# Fitting a nanobody to a bacterial four-helix bundle

Picture a tyrosine on the side of a helix, flanked by leucines, with a lysine one turn along. It marks our site on the target, a bacterial four-helix bundle protein. Every structure and outcome you will meet here is computed, and none is measured.

Here is the target: MATFQRLEDIEVWQKARELTREVYTISGHGSFAKDFALRDQIRRASVSIMSNIAEGFERSGTAEFVQFLAVAKGSAGEVVSQIYVAGDQGYIDPDQRGQLLAMADEISRMIGGLMTYLRKSGIRGAKYKLTRNPKPETRNSQ

And here is the starting nanobody, our first lead: QVQLQESGGGLVQAGGSLRLSCAASGSSSRVPFRGWYRQAPGKQREFVAISYGNKEKVAGSVKGRFTISRDNAKNTVYLQMNSLEPEDTAVYYCNVPRFSYEYWGQGTQVTVSA

A model of the two together, with the target as the first chain:
């Protein structure tokens, strides 16, 4: 009865939270921690992913939810760019960079999948077509 | 593992009613999204209704006739279909988004005779 479907149950939000924790960890040590400009930018962008998913979920219909998800996806792209800057400056090693990029890519793909799911629910007669059988596995198309 | 089971389909005369159920178990039991779709023979699958959070939406073509509701304690979403018309004849599927994929039930046949 008190258990509603909640923000915390959204899988891509959970993944964005994991990325954000990693971003705060890596940007809190060494030379990265002293680059206040980049540190603040990447932290803000990673939190923005979470915030936009939450905003779209809590206070919008499906069309508005898709709009906030698009902003969240843009923030994931912003984090990708900032990870490359951190790598170029030597703040993170190639393994850390690769891990963070993989996390950001997964989040971007999950946001695209959720956007596609919601768009199908919002538009009768939309040009969204199943390019695969109705089986669970599908490639990200957005 | 995601498991969705639709039930409640059948044969009904035009003007009649049916209630479809979509029960979820395993990892899908707390996912905040549930959708209903339908596919008539020779046609593409089309949206019918969605429930997420405390929100719901039905397709314009069935608005006023179909209602979606939830029982979170049973992890079940219902589609109440009233004033059924022969054009509502289709296999009705429930689905849920998981990660970058969508998982679908096996479907339940609804047949509306004139």
């Amino acid at each position: 009865m008190a258990t509603f479907q909640r923000l915390e149950d959204i899988e891509v939000w959970q993944k964005a939270r994991e990325l954000t924790r990693e971003v705060y960890t890596i940007s809190g040590h060494g030379s990265f921690a002293k680059d206040f400009a980049l540190r603040d930018q990447i932290r803000r962008a990673s939190v923005s992913i979470m915030s936009n998913i939450a905003e779209g979920f809590e206070r919008s219909g499906t069309a508005e939810f898709v709009q906030f998800l698009a902003v969240a996806k843009g923030s994931a792209g912003e984090v990708v760019s900032q990870i490359y800057v951190a790598g170029d400056q030597g703040y993170i090693d190639p393994d850390q960079r690769g891990q963070l990029l993989a996390m950001a890519d997964e989040i971007s793909r999950m946001i695209g999948g959720l956007m596609t799911y919601l768009r199908k629910s919002g538009i009768r007669g939309a040009k969204y077509k199943l390019t695969r059988n109705p089986k669970p596995e599908t490639r990200n198309s957005q | 593992q995601v498991q969705l089971q639709e039930s409640g389909g059948g044969l009904v005369q035009a003007g009649g009613s049916l209630r479809l159920s979509c029960a979820a178990s395993g990892s899908s039991s707390r996912v905040p999204f549930r959708g209903w779709y339908r596919q008539a023979p020779g046609k593409q699958r089309e949206f019918v209704a969605i429930s997420y959070g405390n929100k719901e939406k039905v397709a314009g073509s069935v608005k006023g006739r179909f209602t979606i509701s939830r029982d979170n304690a049973k992890n079940t979403v219902y589609l109440q279909m009233n004033s059924l018309e022969p054009e509502d004849t289709a296999v009705y599927y429930c689905n849920v988004p998981r990660f970058s994929y969508e998982y679908w039930g096996q479907g339940t046949q609804v047949t509306v005779s004139a």

Numbering runs sequentially along each chain, with no antibody scheme. Our tyrosine is target Y117, and the binder meets it with F33 in CDR1, I50 in CDR2, and N95, P97 and E102 in CDR3. All changes are to the binder, and each variant is compared with the current lead.

## 1. F99I and S100N

With F99I and S100N, predicted affinity falls sharply. In the lead's CDR3, F99 rests against target M110 and makes a backbone hydrogen bond to target E11, while S100 only grazes the target. The variant has no reliable placement, so we cannot tell what gives way.

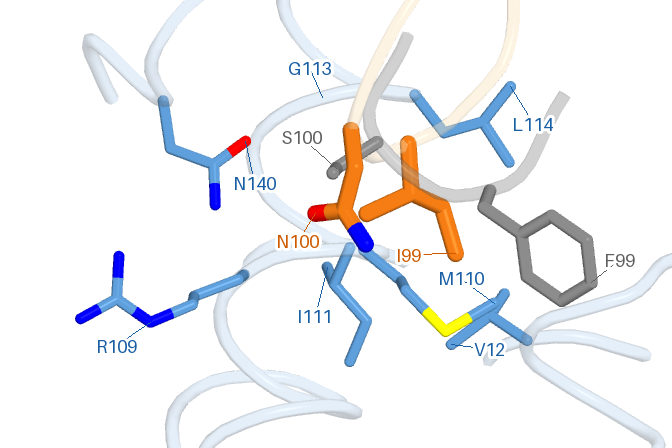
F99I and S100N near target R109 and M110, with old side chains gray, new ones orange and target residues blue. Here and below, any dashes link polar atoms that lie close in one sampled model; the description keeps to bonds found in a majority of the models.

## 2. Y52R and E102N

Y52R with E102N is predicted to bind far more weakly, and its pose is uncertain. Binder Y52 lies against target F57, T62 and F65, and binder E102 forms a salt bridge with target K120. Putting a charge among aromatic rings could be costly, and so could losing that bridge.

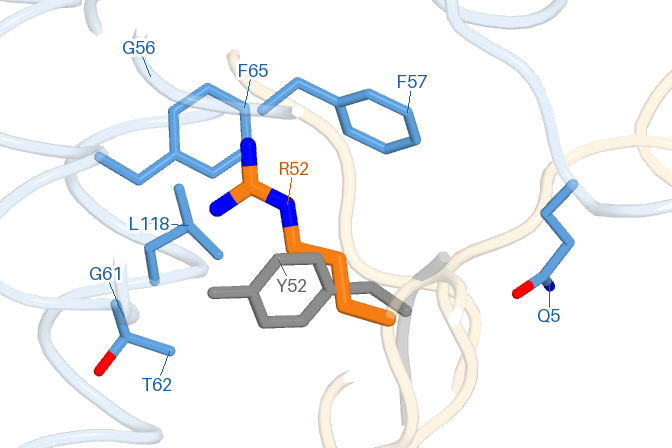
Y52R near target F57, T62 and F65.

## 3. F33I and Y103T

F33I and Y103T greatly diminish predicted binding. Binder F33 nestles among target F65, L114, Y117 and L118, whereas Y103 has no lasting contact. That makes the lost ring at 33 the likelier cause, though we have no dependable pose to check.

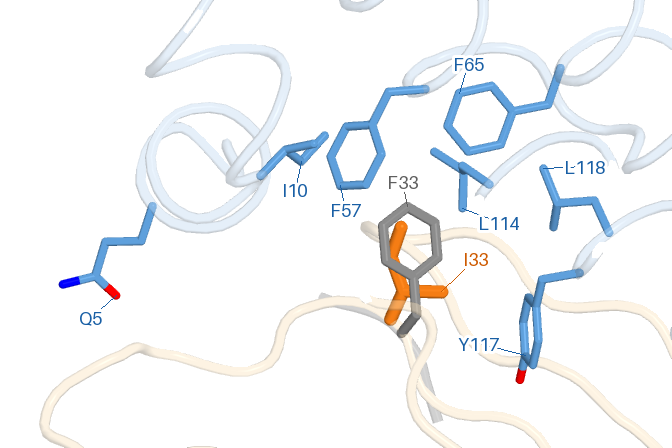
F33I near target F65, L114, Y117 and L118.

## 4. F33V and Y52S

Combine F33V with Y52S, and the modelled interaction gets much weaker. Both original rings touch target F65, and small replacements would presumably leave that hydrophobic patch poorly covered. Again, the model cannot place the binder with confidence.

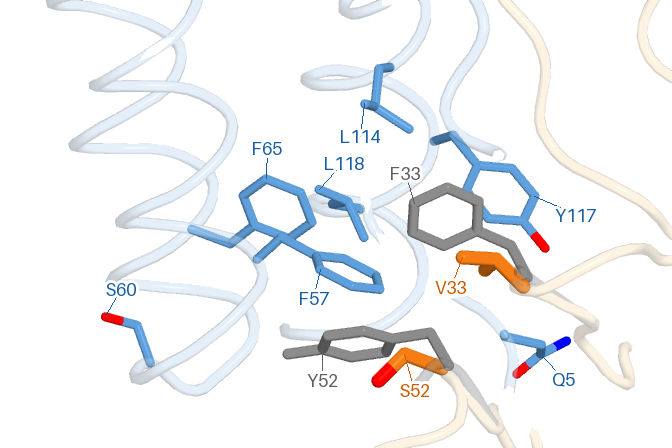
Y52S and F33V near target F57, F65 and L118.

## 5. R30N

R30N underperforms in silico, and no clear pose emerges. In CDR1, R30 only brushes target D9. Losing a positive charge near that acid might matter, but so faint a contact explains little.

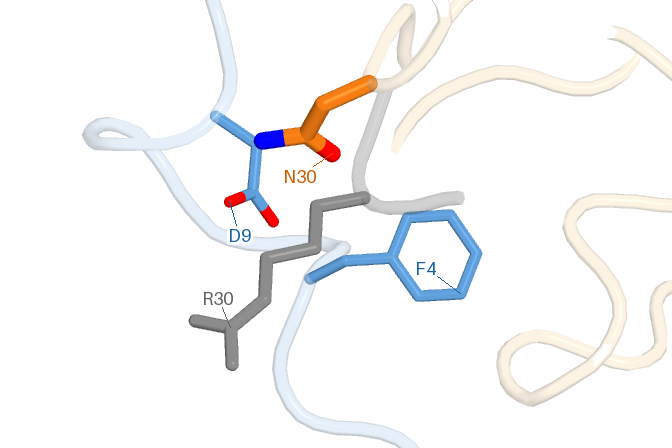
R30N near target F4 and D9.

## 6. P97F and R98K

P97F with R98K is predicted to bind more tightly. Proline reaches only target Y117, while phenylalanine also covers G113 and L114. A glycine leaves room on a helix surface, which plausibly suits a flat ring. Binder K98 keeps the salt bridge to target E11. Neither change is tested alone here, and both carry forward in the current lead.

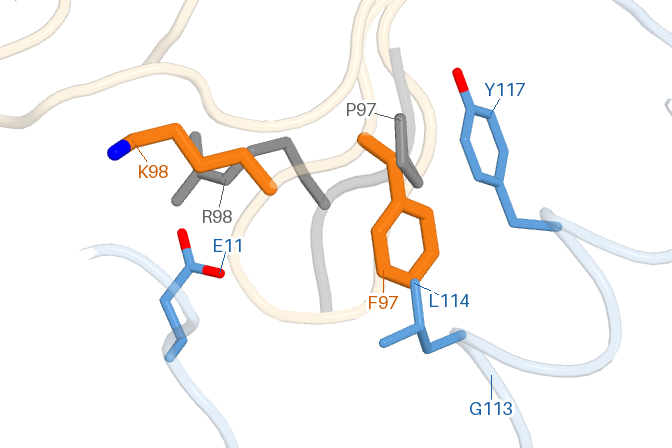
P97F and R98K near target E11, G113, L114 and Y117.

## 7. R30N and P32V

Now pair R30N with P32V, and predicted affinity rises. Binder N30 stays against target D9, giving up the salt bridge R30 makes in this lead. V32 keeps the backbone bond to target Q5 and the contact with I10, and adds D9. It is tempting to credit valine, since R30N alone fared poorly, but that was on a different background. We keep both changes.

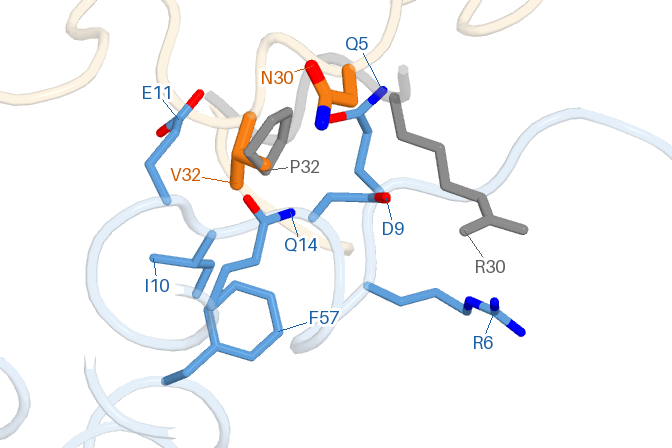
P32V and R30N near target Q5, D9 and I10.

## 8. K57E

K57E leaves predicted affinity about level. In CDR2, lysine hydrogen-bonds to the backbone of target S121, while glutamate bonds to target T62 instead, in a shifted pose. One polar attachment seems to substitute for another, and the lead keeps K57.

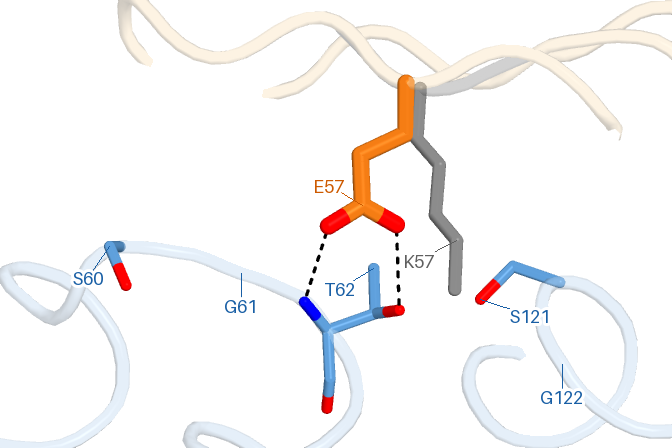
K57E near target T62 and S121.

## 9. G53F and F97L

For G53F with F97L, the modelled interaction gets weaker. The ring at binder 53 gains target Q5, R6, I10 and F57, but binder V32 and F33 lose I10, and Y52 loses F57. The newcomer may simply displace its neighbours. Meanwhile, L97 no longer reaches target G113, so either change could be responsible.

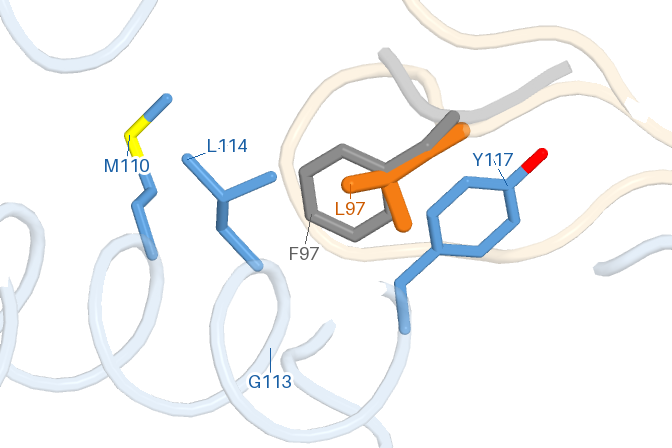
F97L near target G113, L114 and Y117.

## 10. F97P and F99Y

F97P with F99Y performs much like the current lead in silico. Proline gives up target G113 but holds L114 and Y117. Y99 still touches target M110 and makes a backbone bond to E11, and binder G35 regains a backbone bond to target Y117. The gains may offset the loss, and neither change is kept.

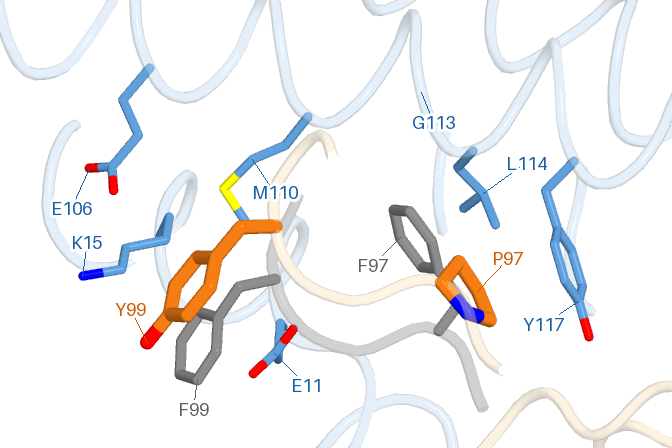
F99Y and F97P near target E11, M110 and Y117.

## 11. F99G

F99G is predicted to boost binding. Notice that the contact with target M110 disappears along with the ring. In exchange, the backbone at 99 hydrogen-bonds to target E11, and binder G35 bonds to Y117. Perhaps glycine's flexibility lets CDR3 settle more comfortably. This variant becomes the current lead.

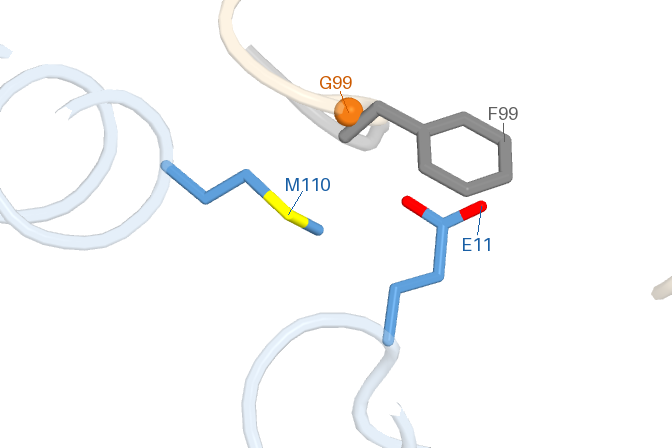
F99G near target E11 and M110.

## 12. K57Y

With K57Y, predicted affinity drops steeply, and the pose is unresolved. Lysine lies along target S121 and bonds to its backbone. Since glutamate is tolerated here, the trouble is probably the stiff, bulky ring rather than the lost positive charge.

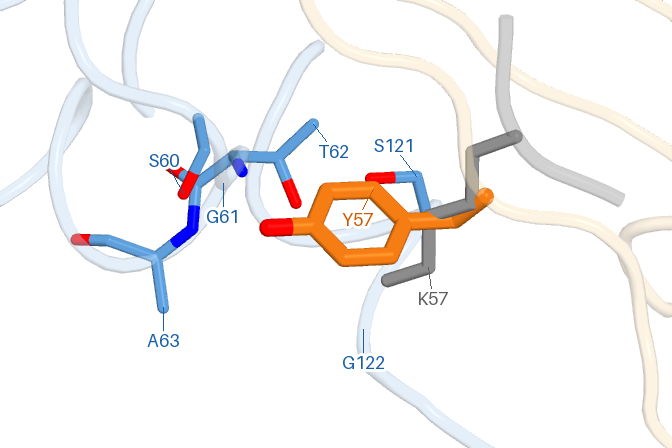
K57Y near target T62, S121 and G122.

## 13. F97W and E102P

F97W with E102P is predicted to bind much more weakly. Tryptophan touches the same target residues as phenylalanine, but P102 loses both Y117 and the salt bridge to K120. The pose shifts, and binder Y37 also leaves target K120. I suspect the proline, although tryptophan's bulk may contribute.

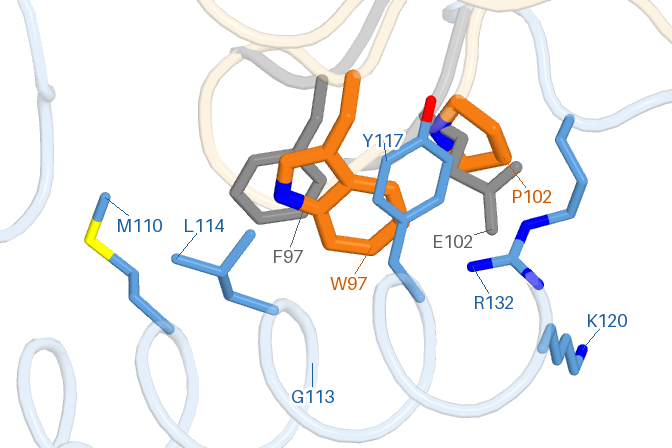
F97W and E102P near target L114, Y117 and K120.

## 14. N95G and E102Q

N95G and E102Q together diminish predicted binding. Binder N95 both touches and hydrogen-bonds to target Y117, where glycine offers only a backbone bond. Q102 turns the salt bridge with target K120 into a neutral hydrogen bond. Both partners remain, but each is presumably held less firmly.

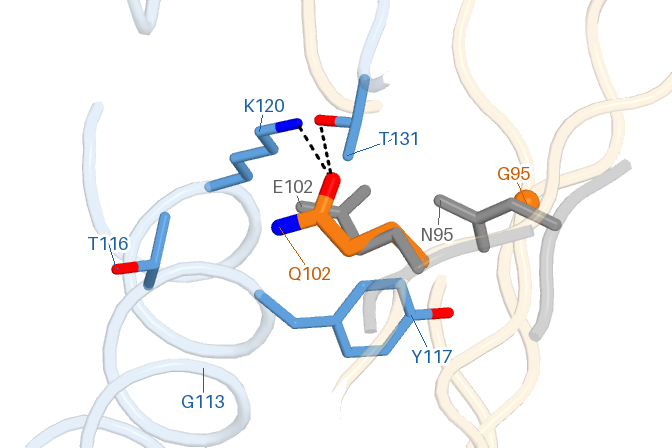
E102Q and N95G near target Y117 and K120.

## 15. G99S and Y101Q

The variant carrying G99S and Y101Q underperforms in silico. Serine adds a side-chain hydrogen bond to target E11, and neither residue at 101 engages the target steadily. Yet the pose moves, separating binder G35 from target Y117 and binder Y52 from target L118. An extra bond may not repay a poorer fit elsewhere.

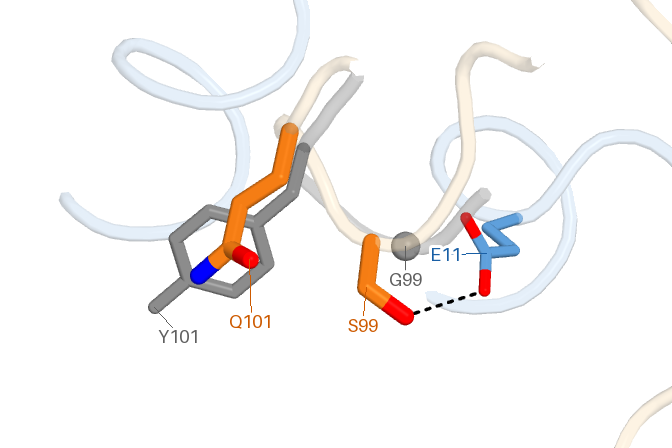
G99S and Y101Q, with target E11.

## 16. S100N

S100N lowers predicted affinity. Serine and asparagine alike merely skim target R109, M110 and G113, so local contacts do not explain it. Binder G35 loses its bond to target Y117, and binder I50 leaves target S121, hinting at an indirect effect through loop shape.

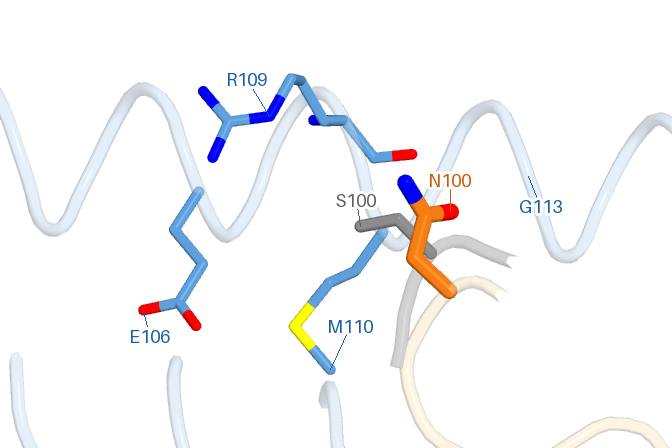
S100N near target R109, M110 and G113.

## 17. Y101W and Y103F

Y101W with Y103F makes no appreciable difference to predicted binding. Neither CDR3 position holds a stable target contact before or after, which probably explains why these aromatic swaps are tolerated. The lead stays as it is.

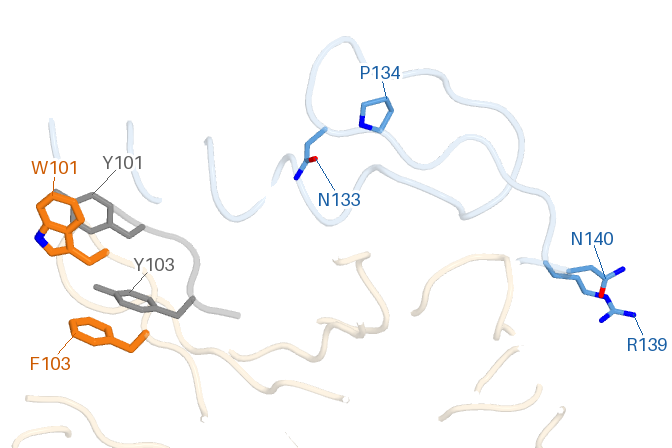
Y101W and Y103F, with target N133, P134 and R139.

## 18. F97N

With F97N, the modelled interaction gets far weaker, and no trustworthy pose remains. This single change removes the ring covering target G113, L114 and Y117. Proline, leucine and tryptophan all keep contact here, so the patch appears to need a nonpolar partner.

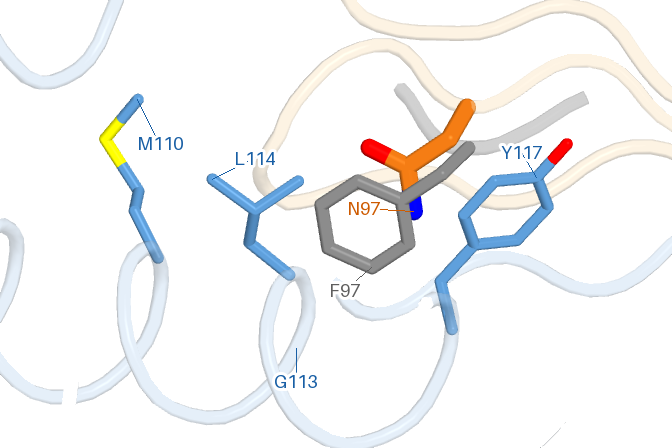
F97N near target G113, L114 and Y117.

## What the target wants

The best design is variant 11, carrying R30N, P32V, P97F, R98K and F99G. It is predicted to bind far more tightly than the start, with a confidently modelled interface.

Its sequence is: QVQLQESGGGLVQAGGSLRLSCAASGSSSNVVFRGWYRQAPGKQREFVAISYGNKEKVAGSVKGRFTISRDNAKNTVYLQMNSLEPEDTAVYYCNVFKGSYEYWGQGTQVTVSA

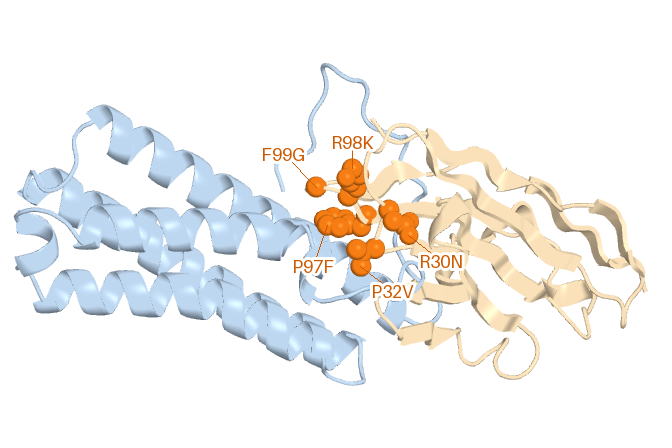
The final complex, with the target pale blue, the binder pale orange and side chains that differ from the start as orange spheres.

So what do the predictions favor? First, hydrophobic cover around target F65, L114 and Y117, supplied by aromatic rings at binder 33 and 52 and a nonpolar residue at 97. Phenylalanine serves well at 97, though proline keeps pace when paired with Y99.

Second, they favor matched polar partners around that patch: N95 for target Y117, an acid at 102 for target K120, and a base at 98 for target E11. Binder 57 takes a flexible charged side chain of either sign. Glycine at 99 and serine at 100 seem to help CDR3 sit well, while 101 and 103 accept other aromatics.

The predictions argue against asparagine at 97 or 100 and tyrosine at 57. From paired changes, and so less certainly, they also discourage giving up the rings at 33 and 52 or the charge at 102, and adding contacts that unseat those already in place.